The target is the RCK C-terminal domain of the Trk system potassium uptake protein TrkA homolog from Archaeoglobus fulgidus.

Target sequence: MRIETLAEIEGTAVVEVVVRNTRLVGKALKDLPLPKDAIIGAIVRGNECLIPRGDTTIEYEDRLLVFAKWDEIEKIEEIFR

Starting nanobody, numbered sequentially along the chain: QVQLQESGGGLVQAGGSLRLSCAASGRTDRLYFMGWFRQAPGKEREFVATIDLDSGSTYYTDSVKGRFTISRDNAKNTVYLQMNSLKPDDTAVYYCAAGRYESSIYYKPQIYKYWGQGTQVTVSS

Here is the predicted structure of the unmutated complex.
């Protein structure tokens, strides 16, 4: 998992996480067990960048760009690991 | 869990040298960065140096470049801070820190989950 920050905004981070949890493969974003304040802003799949919707499904080894609070970063890692 | 233990602090005259060590124990196989922060009385904790444990890439705050060198042992669970040409402004408690994640914000304390208890470095004139 990789951690960045968008604009020096205190308390928030952008995390890049890889989908390795096969139980989540094929689930729509709206059905993922994310913290309520976390948002998936993009999916990098192969050479393409997808701007997802709630019904967009995730695939194995998708790279997700997740906007989250610092205190939620470990939970986000665990979800997709 | 990871525990960090610093050693090597002490009193030294300006222009002198010290070498700090930080030994990590526990689940060290998941560490990405190990590094050093420092805190002088009445000031906020500031970044000093860090090393990417896998690649060996090193990063420094500007005020220590050319004087301080961070390195790691072969097992990648001990890091060293060689501090040369010490100045009174380097006086601080030095904290070892370790983080689990790759990040371009390696200088922010928030990416470091594990911290040592600190070791005092005092540089006299």
């Amino acid at each position: 998992m990789r951690i960045e920050t968008l604009a020096e905004i205190e308390g928030t981070a952008v995390v890049e996480v890889v989908v390795r949890n096969t139980r989540l493969v094929g689930k729509a974003l709206k059905d993922l067990p994310l913290p309520k304040d976390a948002i998936i802003g993009a999916i990098v799949r192969g050479n393409e960048c997808l701007i997802p919707r709630g019904d967009t499904t995730i695939e194995y080894e998708d790279r997700l760009l997740v906007f989250a609070k610092w205190d939620e970063i470990e939970k986000i890692e665990e979800i997709f690991r | 869990q990871v525990q960090l233990q610093e050693s090597g602090g002490g009193l030294v005259q300006a222009g002198g040298s010290l070498r700090l060590s930080c030994a990590a124990s526990g689940r060290t196989d998941r560490l990405y960065f190990m590094g050093w922060f420092r805190q002088a009385p009445g000031k906020e904790r500031e970044f000093v140096a860090t090393i990417d444990l896998d690649s060996g890439s090193t990063y420094y705050t500007d005020s220590v470049k050319g004087r301080f060198t961070i390195s790691r042992d072969n097992a990648k669970n001990t890091v060293y801070l060689q501090m040369n040409s010490l100045k009174p402004d380097d006086t601080a408690v030095y904290y070892c820190a370790a983080g689990r994640y790759e990040s371009s914000i390696y200088y922010k304390p928030q990416i470091y989950k594990y911290w040592g208890q600190g070791t005092q470095v005092t540089v006299s004139s």

All the structures and effects described here are computed predictions, judged at the binding interface, and none is measured.

## Y101H/I105G

We begin with Y101H/I105G in the nanobody's CDR3, and predicted binding is much weaker. In the parent sequence, Y101 rests against the target's M1, I3, I73 and E77 and hydrogen-bonds to E77, while I105 lies against T5 and W70. The mutant cannot be placed with confidence. Shrinking both side chains probably removes too much hydrophobic surface, though we cannot separate their effects.

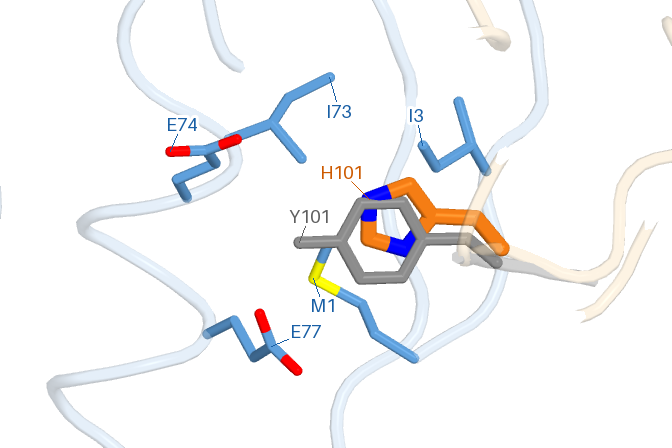
Y101H, laid onto the parent's pose near target I3, I73 and E77, with the old side chain gray, the new one orange and target residues blue. The close-ups each come from a single predicted structure, whose polar contacts are dashed; the text counts only contacts that most of the models share.

## Y101F/E102T/S103R

With Y101F/E102T/S103R, predicted affinity decreases sharply, and no reliable pose emerges. Phenylalanine keeps the ring but lacks the hydroxyl for bonding to target E77. The binder's E102 and S103 only graze the target's first few residues in the parent, yet either replacement could share the blame.

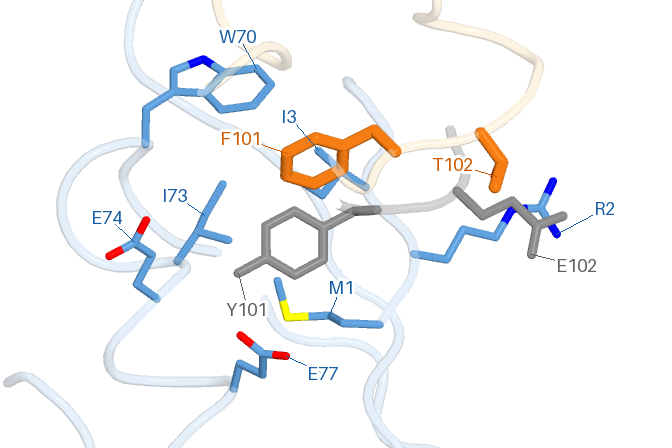
Y101F and E102T, laid onto the parent's pose near target M1, R2, I3 and E77.

## Y101P/S103D

Y101P/S103D is expected to hurt badly, and the mutant's placement is uncertain. Proline removes the aromatic ring and constrains the loop, while aspartate brings a negative charge near target E4. Either could be costly.

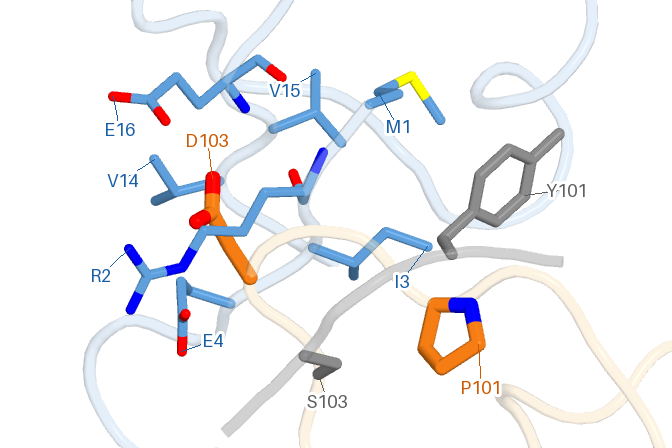
Y101P and S103D, laid onto the parent's pose near target M1, I3 and E4.

## E102Y

For E102Y alone, the modelled interaction gets far weaker, with no dependable pose. The parent's glutamate only brushes target M1, R2 and I3, so lost contacts hardly explain this. Perhaps there is no room for a ring.

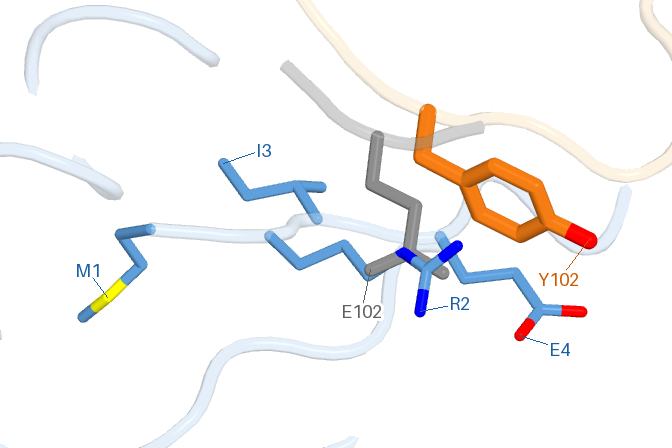
E102Y beside target M1, R2, I3 and E4.

## R30K/R100K/S104R

Next comes R30K/R100K/S104R, and predicted binding is improved. The binder's S104 hardly reaches target E4, but R104 forms a salt bridge with it, lies against L6 and makes a backbone-to-backbone hydrogen bond with T5.

Both lysines give up the arginines' salt bridges to target E77. K100 keeps the one to E74, and K30, in CDR1, stays near the like-charged R81. The new grip on the target's strand plausibly outweighs these losses, although no mutant isolates it. All three mutations enter the parent sequence.

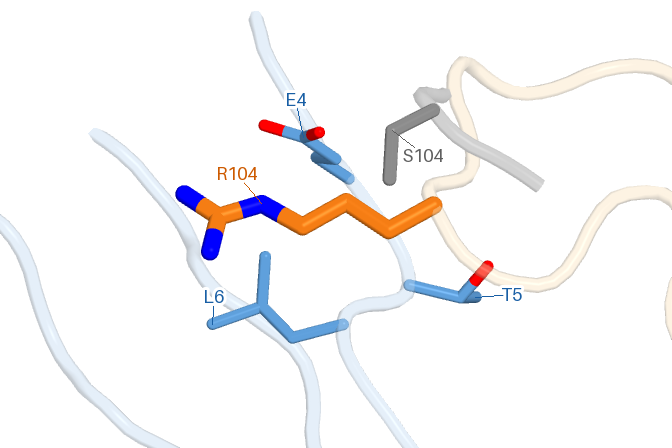
S104R beside target E4, T5 and L6.

## Y101R

Y101R greatly reduces predicted binding and leaves the pose unresolved. The parent's tyrosine now covers target I3, I73 and E77, still hydrogen-bonding to E77. Arginine could in principle pair with that glutamate, but it is probably a poor substitute for a ring against two isoleucines.

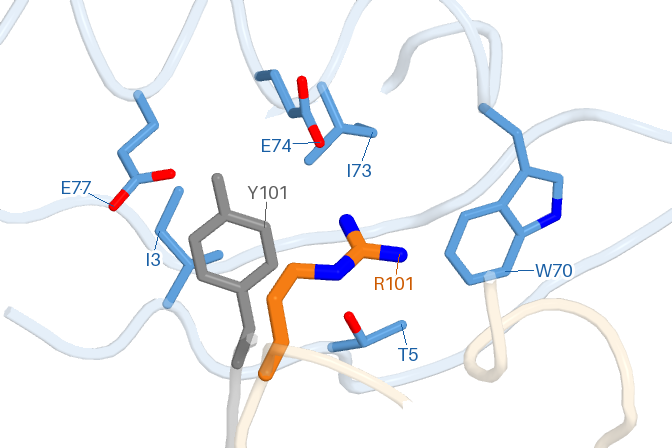
Y101R among target I3, I73, E74 and E77.

## E102Y in the current parent

On this parent sequence, E102Y makes predicted binding much weaker. The binder's E102 is now well engaged: it forms a salt bridge with target R2, sits against the like-charged E4 and bonds backbone to backbone with T5. Tyrosine again yields no trustworthy pose, which suggests that bulk fits poorly here.

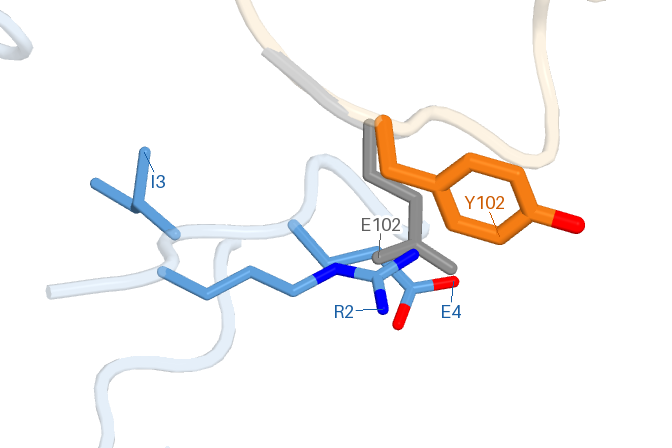
E102Y beside target R2, I3 and E4.

## Y101A

With Y101A, predicted affinity decreases steeply, and the binder has no clear placement. A methyl group can neither span target I3 and I73 nor hydrogen-bond to E77, so the tyrosine appears to be an anchor.

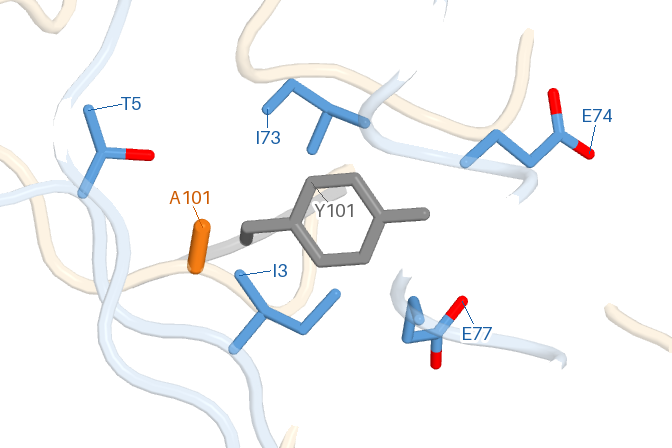
Y101A facing target I3, I73 and E77.

## E102A

E102A makes the modelled interaction stronger. Alanine keeps the contact with target E4 and the backbone bond to T5. The salt bridge to R2 goes, as does the hydrogen bond between binder Y101 and target E77, but so does the charge conflict with E4. A small, neutral residue seems to suit this spot well enough to cover those losses. We carry A102 forward.

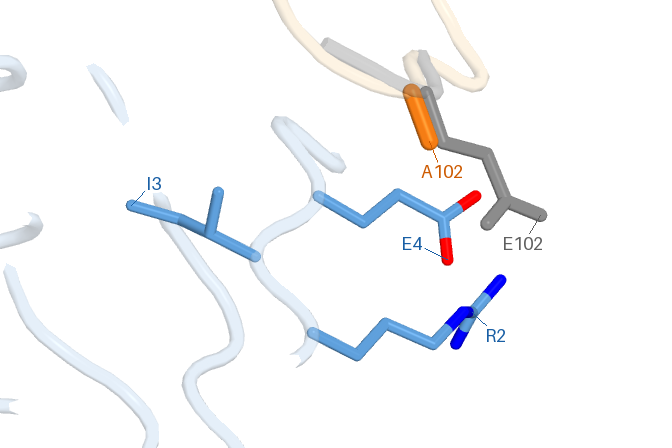
E102A beside target R2, I3 and E4.

## S103T

Predicted binding is reduced by S103T. The parent's serine hydrogen-bonds to target T5, and threonine does too, adding a bond to the T5 backbone. The contacts do not explain the decline, and serine stays.

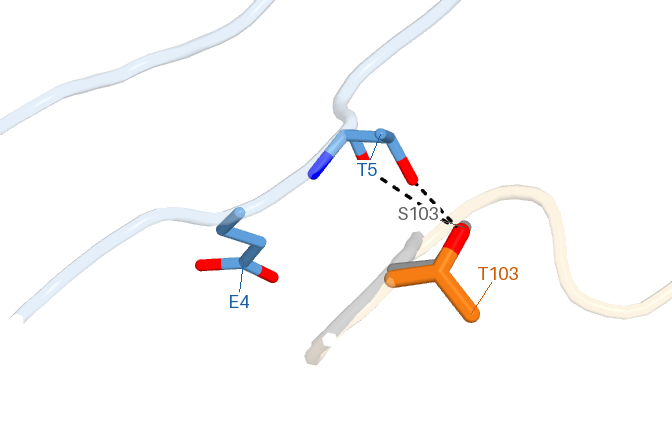
S103T beside target E4 and T5.

## A102I/I105E

A102I/I105E is expected to hurt severely, and no convincing pose is found. Isoleucine puts a branched side chain where the binder's alanine fits against target E4. Glutamate puts a charge where I105 touches target A7 and W70. Crowding and lost hydrophobic contact are both plausible causes.

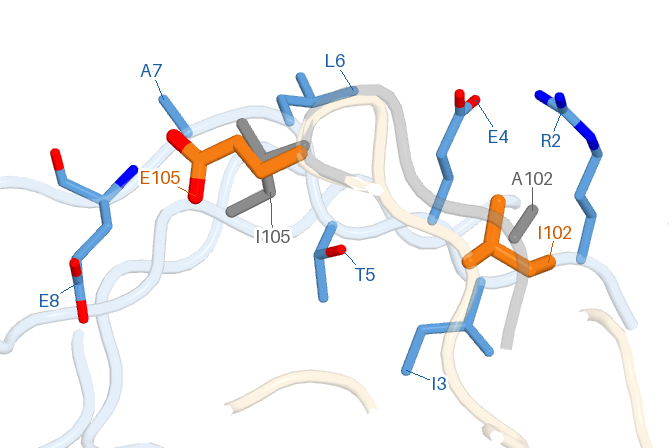
A102I and I105E, laid onto the parent's pose along the target from R2 to E8.

## A102D/K108I

Under A102D/K108I, the modelled interaction gets much weaker. D102 keeps the backbone bond to target T5 but returns a negative charge to the neighborhood of E4. I108 touches target E8 and W70, at the price of the lysine's salt bridge to E8. Binder Y101 also loses contact with E74 and E77. Both mutations worsen the charge match to an acidic strand, which may account for the drop.

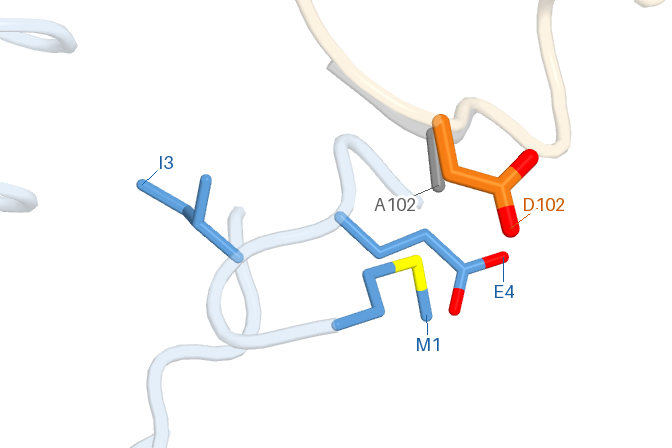
A102D beside target M1, I3 and E4.

## I111Y

With I111Y, predicted binding is weaker. The binder's isoleucine rests on target W70, whereas tyrosine contacts T5 instead. Elsewhere, binder A102 gains a hydrogen bond to T5 and Q110 reaches E8, while Y101 loses contact with E74. Leaving the tryptophan probably costs more than the new contacts return.

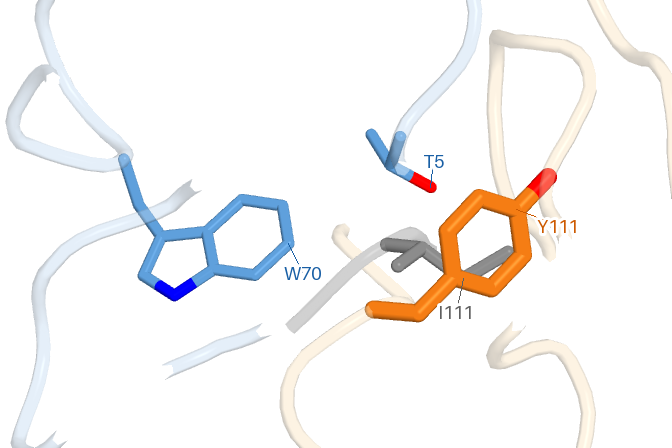
I111Y near target T5 and W70.

## Q110H/I111V

Predicted affinity increases with Q110H/I111V. The binder's glutamine simply leans on target W70, while histidine keeps that contact and hydrogen-bonds to both E8 and W70. The smaller valine stays on W70, and binder Y101 regains its bond to E77. Histidine's polar ring is an appealing explanation, but valine may contribute too. Both join the parent sequence.

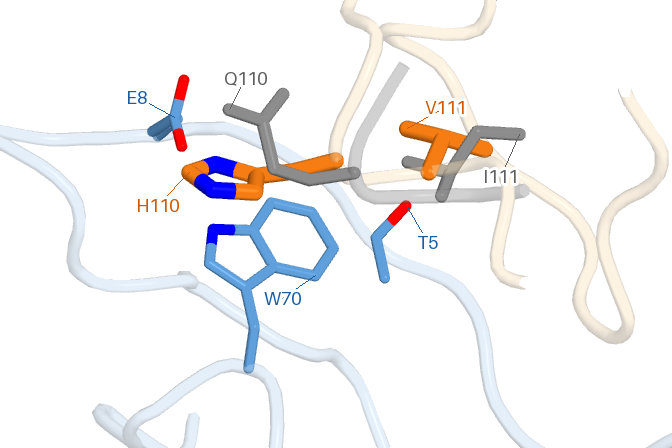
Q110H and I111V near target T5, E8 and W70.

## R104P/H110Y

For R104P/H110Y, predicted binding is greatly reduced, and the pose becomes uncertain. The parent's R104, though close to target R63, pairs with E4, touches L6 and bonds to the T5 backbone. Proline has neither the charge nor a backbone NH to donate. Tyrosine may also be too long to reproduce histidine's bonds to target E8 and W70.

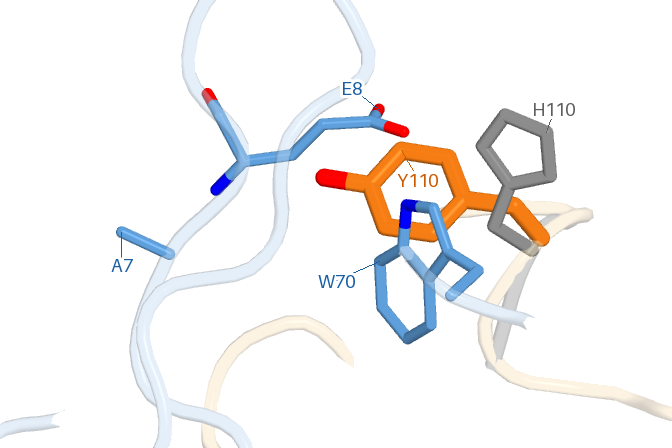
H110Y, laid onto the parent's pose near target A7, E8 and W70.

## Y101K

Y101K makes the modelled interaction far weaker, with no credible pose. Like arginine, lysine offers a positive charge to target E77, but apparently cannot replace the ring's fit against I3 and I73.

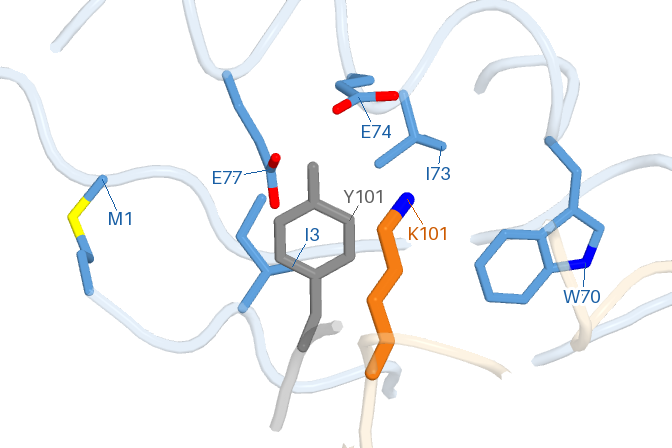
Y101K among target I3, I73, E74 and E77.

## What the target wants

The best design carries R30K/R100K/E102A/S104R/Q110H/I111V. Its predicted binding is much stronger than the starting nanobody's, and its interface is modelled with confidence.

Final sequence: QVQLQESGGGLVQAGGSLRLSCAASGRTDKLYFMGWFRQAPGKEREFVATIDLDSGSTYYTDSVKGRFTISRDNAKNTVYLQMNSLKPDDTAVYYCAAGKYASRIYYKPHVYKYWGQGTQVTVSS

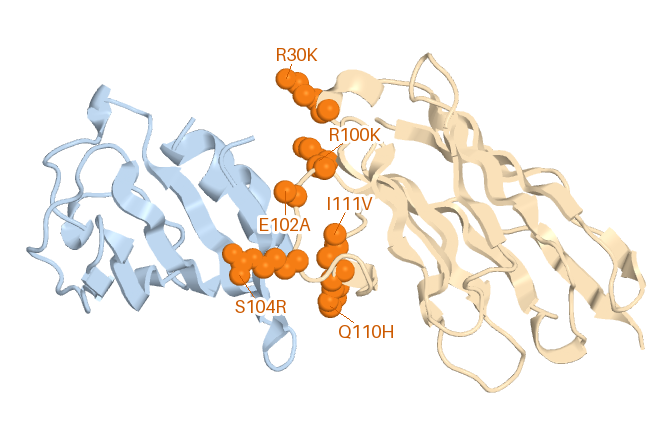
The whole final complex, with the target pale blue, the binder pale orange and side chains that differ from the start as orange spheres.

The predictions favor a CDR3 that follows the target's strand from I3 to E8 and also covers the helical residues W70, I73, E74 and E77. Binder position 101 wants tyrosine, against target I3 and I73 and within bonding reach of E77. Alanine, arginine and lysine each sharply reduce predicted binding there, as do combinations containing histidine, phenylalanine or proline.

Along the strand, the favored binder has a small, neutral A102, a serine at 103 and an arginine at 104. All three hydrogen-bond to target T5, with 102 and 104 doing so through the backbone. Around target W70, it places the aliphatic I105 and V111, plus H110, which also bonds to E8. Positive side chains meet the target's glutamates: R104 pairs with E4, K108 with E8, and K100 and K113 with E74.

The predictions argue against bulk or negative charge at binder position 102, threonine at 103 and tyrosine at 111. Proline at 104, glycine or glutamate at 105, isoleucine at 108 and tyrosine at 110 also look risky, although each appears only alongside another mutation.